Fitting a minibinder to a bacterial DUF1801 protein

A tryptophan on a short helix is the most distinctive residue at this site, which also offers arginines and a histidine-rich loop. The target is a bacterial DUF1801 domain-containing protein, and a 75-residue minibinder meets it with two helices. All structures and binding effects here are model predictions, so experiments might show something different.

Target sequence: MTIEQFRKLALALSGAVEAAHQNHPDFRVGGRIFASLGYPDAQHGMVKLTPEWQQKFVDQWPDTFQPCRGAWGRQGCTSVRLARVPSEVMKTALESAFAHAGTSPKARNAKRRKVANSKS

Starting binder: QKKMSKAEIAAEIKRLEKRARRLKKKLARQVKRSEELYDRGEDEKITNEAFDAAFRTHAKMMAALERIEKLRAMQ

The predicted pose of the binder on its target:
């Protein structure tokens, strides 16, 4: 897919905003980055997934999705080869990353403390 | 485009390579710090700022590298 197709998919998510950094835009919801373009290079995008969702995309699409290098990869940052990713797969990955960024640490902490679902 | 001499182009490339090396070292420290904060379960605002700072440093490093490529193409 093209850079413009990726940007269109990312900005279609309600509340997503683009922050321009020259040739390396990122996409945010609630001030948190969920996706970017130009990382690690112009042939890639990046989505910030949970480690669980990262594993699913990497397992199913090993030539398309790869964990980012080092600690960011362990946190769920995942590079995407734009030339190889189908639109529906990219849309699903962006939706997963967007949902993860929209979930507050408060919701995760509430699960730990009370063993109950809460949304912030 | 500027009419730089070959010597001026070479000097600017050398300057940018030094800058890119410095930014790479800074990035490595910031990524490591971001990991430590995340793994420790630190406050979300702190971990988000650490990630954002590292991401901005990466963008500056890539800009320097892209400029070097442009200058090399001028020779």
């Amino acid at each position: 897919m093209t850079i413009e197709q990726f940007r269109k998919l990312a900005l279609a998510l309600s509340g997503a905003v683009e922050a321009a950094h020259q040739n390396h835009p990122d996409f945010r919801v609630g001030g948190r980055i969920f996706a970017s373009l130009g990382y690690p290079d112009a042939q890639h995008g990046m989505v910030k997934l949970t480690p669980e969702w990262q594993q699913k995309f990497v397992d199913q699409w090993p030539d398309t999705f790869q964990p980012c290098r080092g600690a960011w990869g362990r946190q769920g940052c995942t590079s995407v080869r734009l030339a190889r990713v189908p639109s529906e797969v990219m849309k699903t990955a962006l939706e997963s990353a967007f949902a993860h960024a929209g979930t507050s640490p408060k919701a995760r902490n509430a699960k730990r403390r009370k063993v109950a679902n809460s949304k912030s | 485009q500027k009419k730089m001499s070959k010597a001026e182009i070479a000097a600017e490339i050398k300057r940018l390579e030094k800058r890119a090396r410095r930014l790479k070292k800074k990035l490595a420290r910031q990524v490591k710090r971001s990991e430590e904060l995340y793994d420790r379960g630190e406050d979300e605002k702190i971990t988000n700022e650490a990630f954002d700072a590292a991401f901005r440093t990466h963008a500056k490093m890539m800009a320097a590298l892209e400029r070097i490529e442009k200058l090399r193409a001028m020779q």

The first round makes Phe55Asn in the binder's second helix, where the phenylalanine lies against the target's Ser36, Tyr39, Met46 and Trp72. Is the variant likely to gain or lose affinity?

Prediction: Likely to lose affinity. The binder can no longer be placed reliably on the target. A small polar amide is probably a poor match for this largely hydrophobic patch, and Phe55 stays.

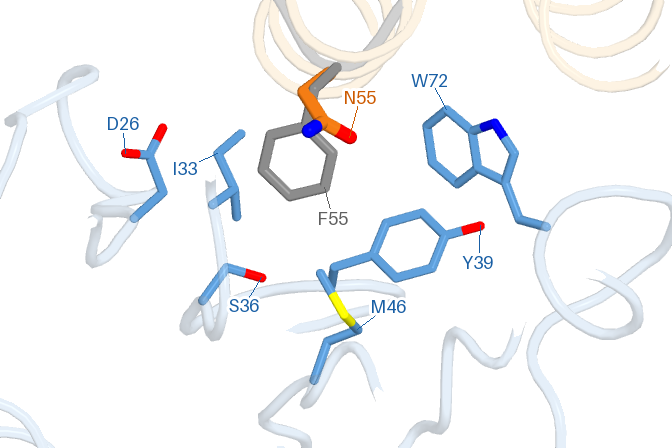
Phe55Asn, overlaid on the earlier pose near target Tyr39, Met46 and Trp72, with the old side chain gray, the new one orange and target residues blue. Only one of the repeated predictions is pictured each time, with dashes for its possible hydrogen bonds; the text follows the consensus of the predictions, so the two can differ.

Next comes Glu49Asp, which shortens a second-helix glutamate that has no steady partner on the target. How does it alter recognition?

Prediction: Recognition improves greatly. Asp49 forms a salt bridge with target Arg32 and the binder shifts. On its first helix, Ser34 gains a hydrogen bond to target Gln75, and Tyr38 to the backbone of target Arg74. Binder Glu44 and Asp52 give up their earlier salt bridges, but the shorter acid seems to favor a better overall seating. This becomes the best design so far.

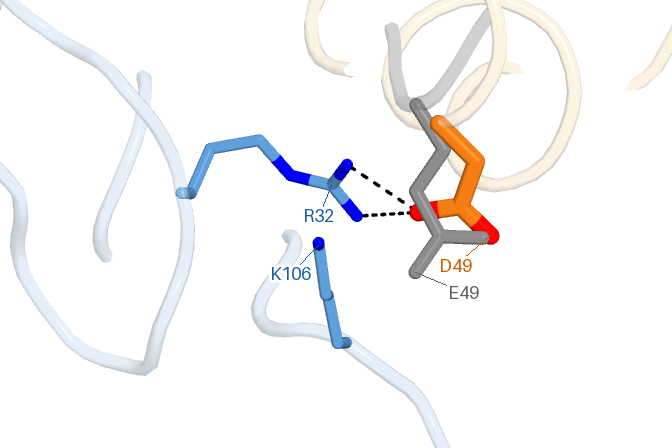
Glu49Asp beside target Arg32 and Lys106, with the old binder overlaid on the new pose.

Binder Ser34 now hydrogen-bonds to target Gln75, while Asp49 pairs with target Arg32. If the best design so far acquires Ser34Thr/Asp49Glu, which way does binding move?

Prediction: Downward, most likely. Thr34 hydrogen-bonds to target Trp72 and has a backbone hydrogen bond with Gln75, but Glu49 again lacks a steady partner. Undoing the previous substitution is the likeliest cause, though the threonine's own effect is unknown. Neither is kept.

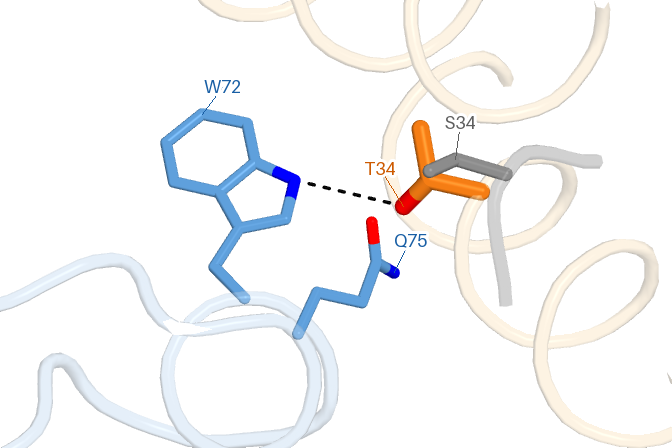
Ser34Thr with target Trp72 and Gln75.

Farther along the second helix, Ala63 only grazes the target's Gln22 and His24. Is there any binding benefit from Ala63Asn?

Prediction: None, it is an expected liability. Asn63 hydrogen-bonds to the target backbone at His21 and Asn23 and rests against Gln22, while binder Glu44 loses its bond to target His100. The new bonds may not repay the cost of stripping water from the amide. Ala63 stays.

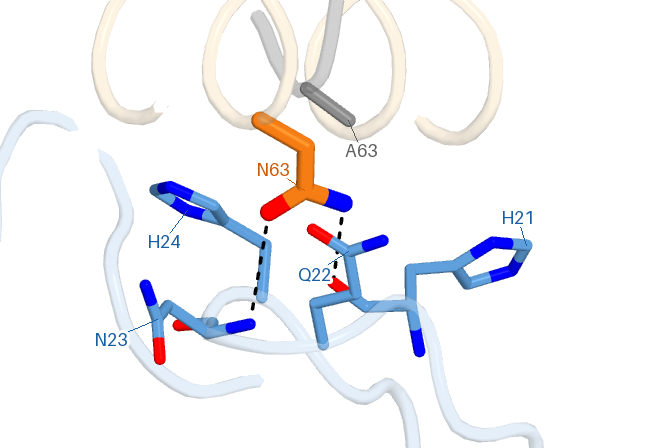
Ala63Asn beside target His21, Gln22, Asn23 and His24.

In the current pose, binder Phe55 touches the target's Ile33, Ser36, Tyr39, Met46 and Trp72. Should Phe55Ile be considered a downgrade from the best design so far?

Prediction: Yes, a large downgrade. Ile55 reaches only Ile33 and Trp72, and binder Ser34, Glu44 and Asn48 lose hydrogen bonds, although others form. Hydrophobicity alone appears insufficient, since a short branched side chain cannot span the patch as a ring does. The substitution is dropped.

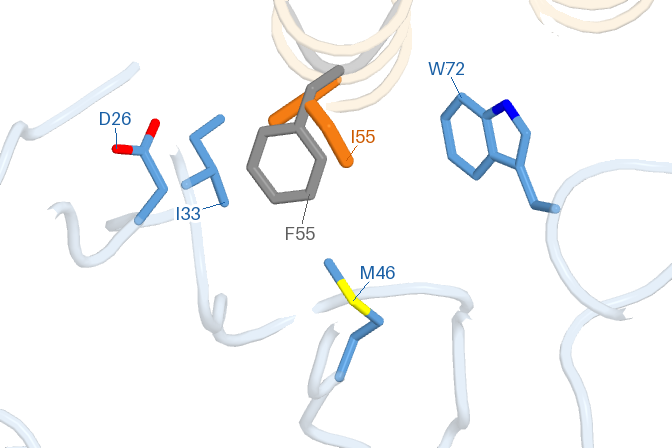
Phe55Ile near target Ile33, Met46 and Trp72, with the old binder overlaid on the new pose.

Glu44Arg/Phe55Gln replaces that same ring along with the binder glutamate that hydrogen-bonds to target His100. Would it hurt the binder's grip?

Prediction: Yes, it should weaken binding severely. No dependable bound arrangement emerges. The effects cannot be separated, but glutamine plausibly shares asparagine's difficulty at position 55, and the arginine adds positive charge near a basic part of the target. Both are discarded.

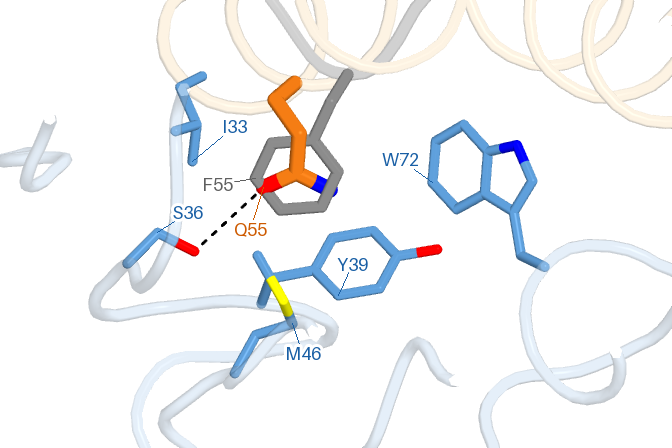
Phe55Gln among target Ile33, Ser36, Tyr39, Met46 and Trp72.

Binder Asp39, on the first helix, forms a salt bridge with target Arg74. Asp52, on the second, does the same with target Arg32 and also touches Ile33. Is Asp39Glu/Asp52Asn likely to gain or lose affinity?

Prediction: Likely to lose a great deal. The pose shifts and both salt bridges disappear. Glu39 only brushes Arg74, while Asn52 stays against Ile33 and bonds to the backbone of target Gly31. Reach and charge may both matter, though neither is tested alone. The aspartates remain.

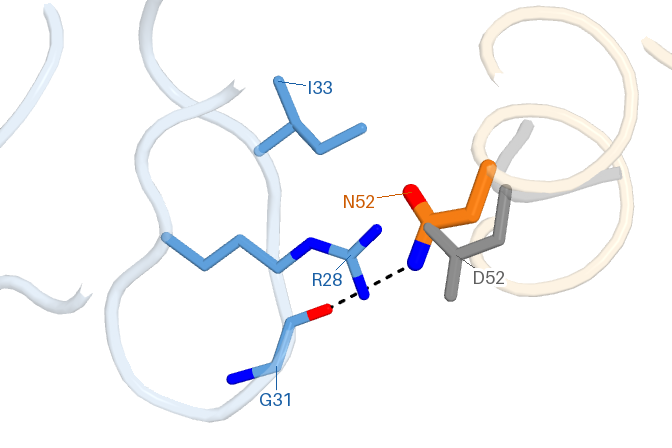
Asp52Asn near target Arg28, Gly31 and Ile33, with the old binder overlaid on the new pose.

The methyl group of binder Ala54 sits against target Trp72. How does Ala54Ile change the way the binder recognises the target?

Prediction: Recognition worsens sharply. The complex has no reliable geometry to inspect. The alanine probably occupies a tight space, where a bulkier residue would push the helix away from the tryptophan. Ala54 is retained.

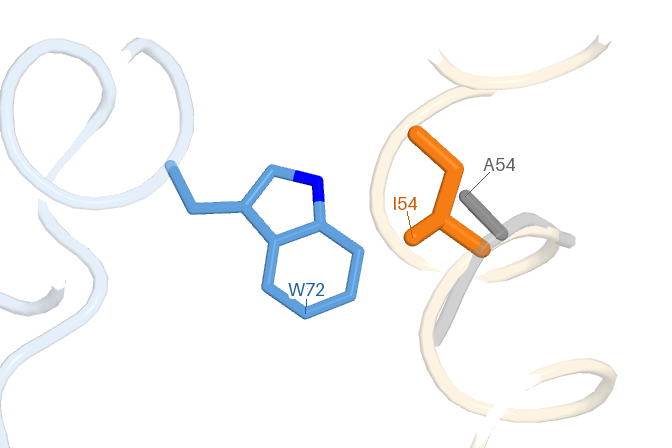
Ala54Ile beside target Trp72, with the variant overlaid on the earlier pose.

Binder Phe51 contacts the target's Lys48, Trp72 and Cys77, and binder His58 contacts its Tyr39 and Trp72. Suppose the design takes on Phe51Glu/His58Phe. Where does binding go?

Prediction: Steeply downward, most likely. The binder's position becomes uncertain. Burying a carboxylate beside Trp72 is a plausible cause, but this round alone cannot assign blame. Neither substitution carries forward.

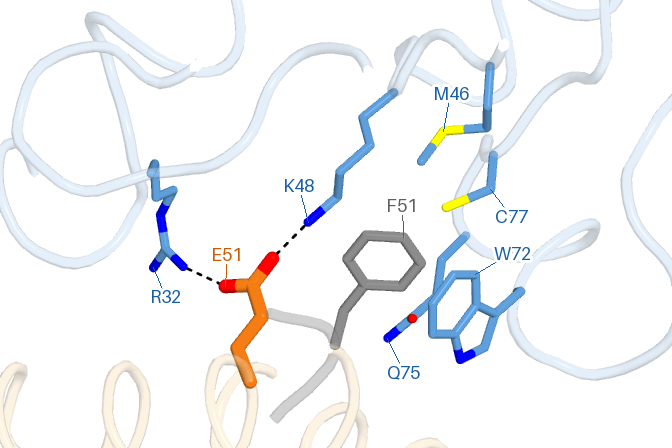
Phe51Glu with target Met46, Lys48, Trp72 and Cys77.

Binder Lys45 skims the target's Arg32, Ser104 and Pro105, while Phe55 covers the patch around target Met46. Does Lys45Asp/Phe55Val bring any benefit?

Prediction: None, it is a large computed liability. Asp45 gains a salt bridge and a backbone hydrogen bond with Arg32 and meets Pro105, yet Val55 touches only target Ile33 and Trp72. The resemblance to Phe55Ile suggests that lost coverage outweighs any help from the charge pair. Both are set aside.

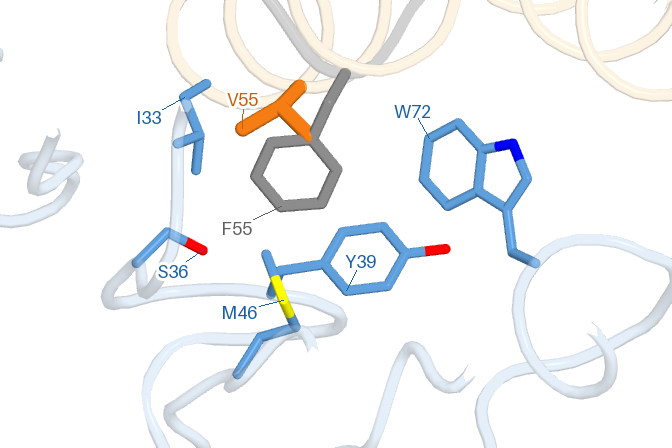
Phe55Val among target Ile33, Ser36, Tyr39, Met46 and Trp72.

Binder Asn48 lies against target Arg32, shares a backbone hydrogen bond with it, and also bonds to target Lys48 and Ser104. Does Asn48Tyr count as a downgrade?

Prediction: Yes, a downgrade. Tyr48 touches the target's Arg32, Lys48, His100 and Ala101 and bonds to its Ile33 backbone, but the asparagine's hydrogen bonds are gone. Binder Asp52 also switches its salt bridge from target Arg32 to Arg28. The compact amide seems to suit this polar network better, and it stays.

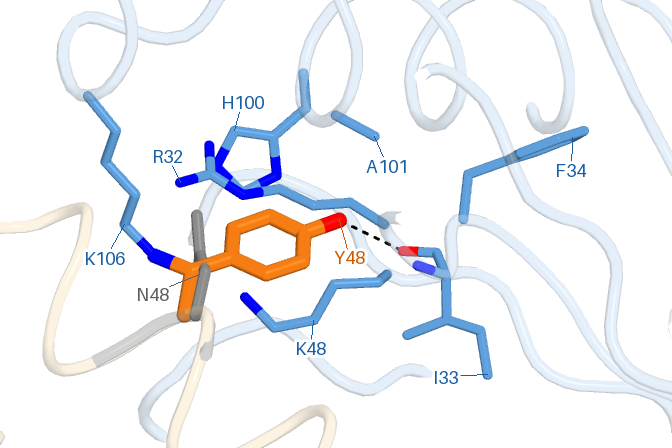
Asn48Tyr with target Arg32, Ile33, Lys48, His100 and Ala101.

Phe51Glu now comes alone, replacing the binder ring that meets target Lys48, Trp72 and Cys77. Would it loosen the grip?

Prediction: Yes, binding should be far weaker. Again the binder finds no trustworthy placement, so this substitution is damaging even without His58Phe. Any attraction to Lys48 apparently cannot replace nonpolar contact with Trp72 and Cys77. Phe51 remains.

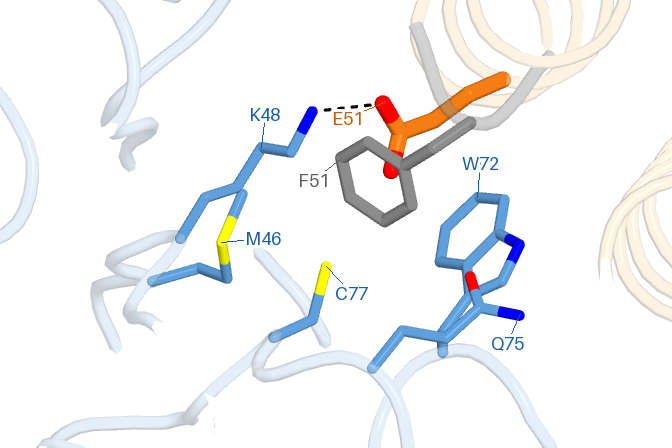
Phe51Glu near target Lys48, Trp72, Gln75 and Cys77.

Binder Tyr38 rests on target Arg74 and Gln75 and bonds to the Arg74 backbone, while binder Ala59 touches target His21. What does Tyr38Phe/Ala59Leu do to recognition?

Prediction: Recognition improves. Phe38 keeps the same neighbours without the hydrogen bond, and Leu59 extends across target His21, His24 and Asp26. Nearby, binder Lys60 gains contact with His21, and Met62 with target Tyr39. Better filling beside the histidine loop may explain the gain, but the credit belongs to the pair. Both join the best design so far.

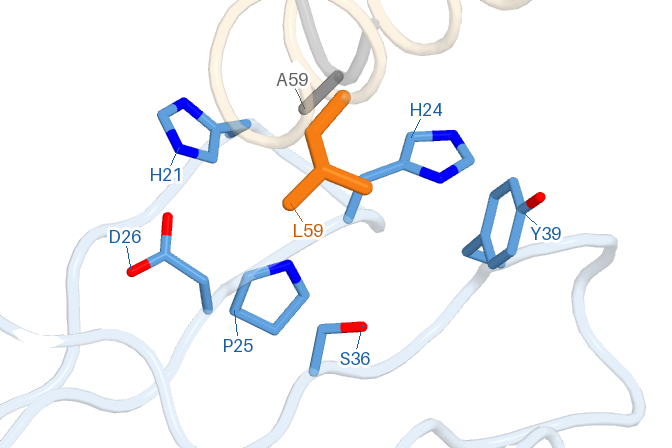
Ala59Leu with target His21, His24, Asp26 and Tyr39.

Binder Asp49 still pairs with target Arg32, and Phe55 meets target Ser36, Tyr39, Met46 and Trp72. With Asp49Trp/Phe55Tyr, in which direction would binding move?

Prediction: Far downward, most likely. Tyr55 keeps the ring's contacts, adds target Ile33 and hydrogen-bonds to Ser36, but Trp49 finds no lasting partner. The lost salt bridge is a reasonable suspect, although burying the tyrosine hydroxyl could also cost something. The pair is dropped.

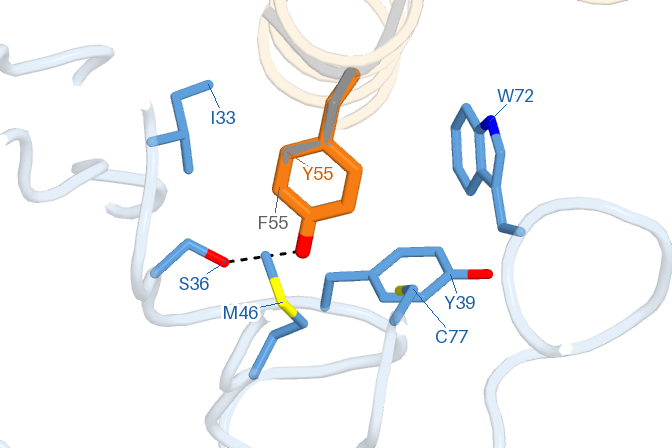
Phe55Tyr among target Ile33, Ser36, Tyr39, Met46 and Trp72.

Binder Arg56 touches target Ile33 and Arg28, placing like charges close together, and binder His58 lies against target Tyr39 and Trp72. Is Arg56Thr/His58Leu a step down from the best design so far?

Prediction: No, an upgrade. Thr56 hydrogen-bonds to Arg28, and Leu58 keeps the histidine's aromatic neighbours. Relief of repulsion, a more hydrophobic side chain against the rings, or both could be responsible. The two substitutions carry forward together.

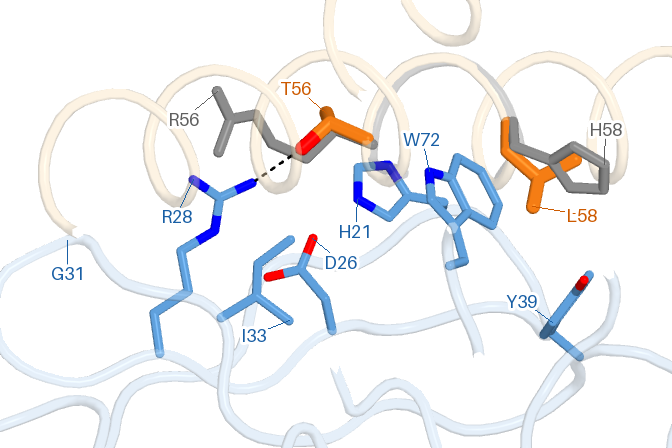
Arg56Thr/His58Leu with target Arg28, Ile33, Tyr39 and Trp72.

Binder Lys45 has a backbone hydrogen bond with target Arg32, and toward the helix's other end Glu66 bonds to target Asn23 and His24. Is anything gained from Lys45Glu/Glu66Ser?

Prediction: No expected benefit, and no harm. Glu45 keeps the backbone bond, adds a salt bridge with Arg32 and touches target Ser104 and Pro105. Ser66 loses the glutamate's hydrogen bonds and scarcely reaches His24. Gain and loss may cancel, and neither substitution is adopted.

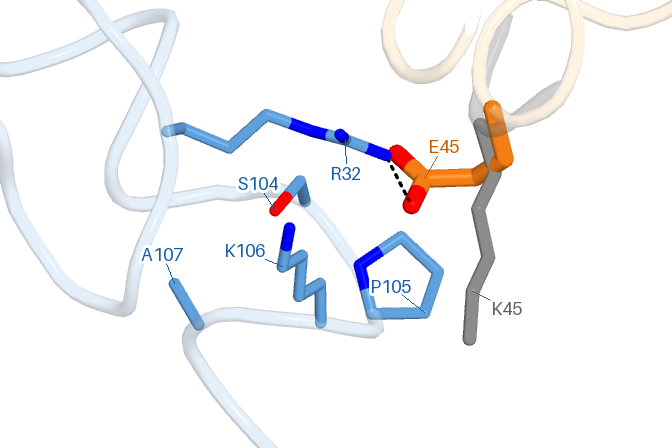
Lys45Glu beside target Arg32, Ser104 and Pro105.

The best design overall is Tyr38Phe/Glu49Asp/Arg56Thr/His58Leu/Ala59Leu. It is predicted to bind far better than the start, with a confidently modelled interface.

Final binder: QKKMSKAEIAAEIKRLEKRARRLKKKLARQVKRSEELFDRGEDEKITNDAFDAAFTTLLKMMAALERIEKLRAMQ

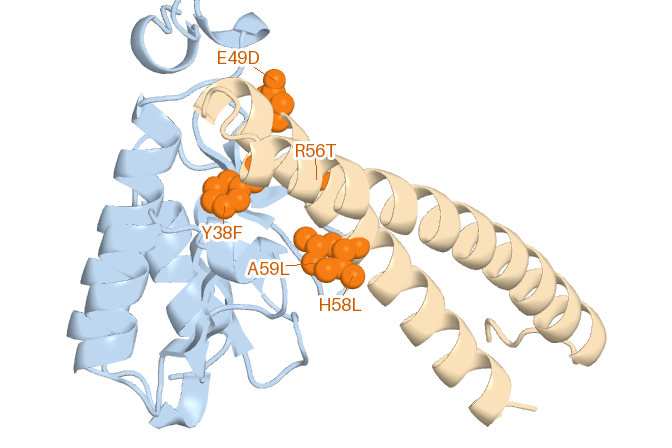
The final complex, with the target pale blue, the binder pale orange and side chains that differ from the start as orange spheres.

Against this target, the predictions favor a closely fitted hydrophobic face around its Trp72. That means phenylalanines at binder positions 51 and 55 and a small alanine at 54. Leucines at 58 and 59 extend the face toward target Tyr39 and the histidine loop, though each arrives with a second substitution, as does Phe38.

Around that core, they favor acidic or small polar partners for the target's arginines: binder Asp49 and Asp52 for Arg32, Glu35 and Asp39 for Arg74, and Thr56 for Arg28. Asp49 has the clearest support, and binder Asn48 supplies a compact hydrogen-bonding group nearby. They disfavor an acid at 51, smaller side chains at 55 whether polar or hydrophobic, extra bulk at 48 or 54, and asparagine at 63.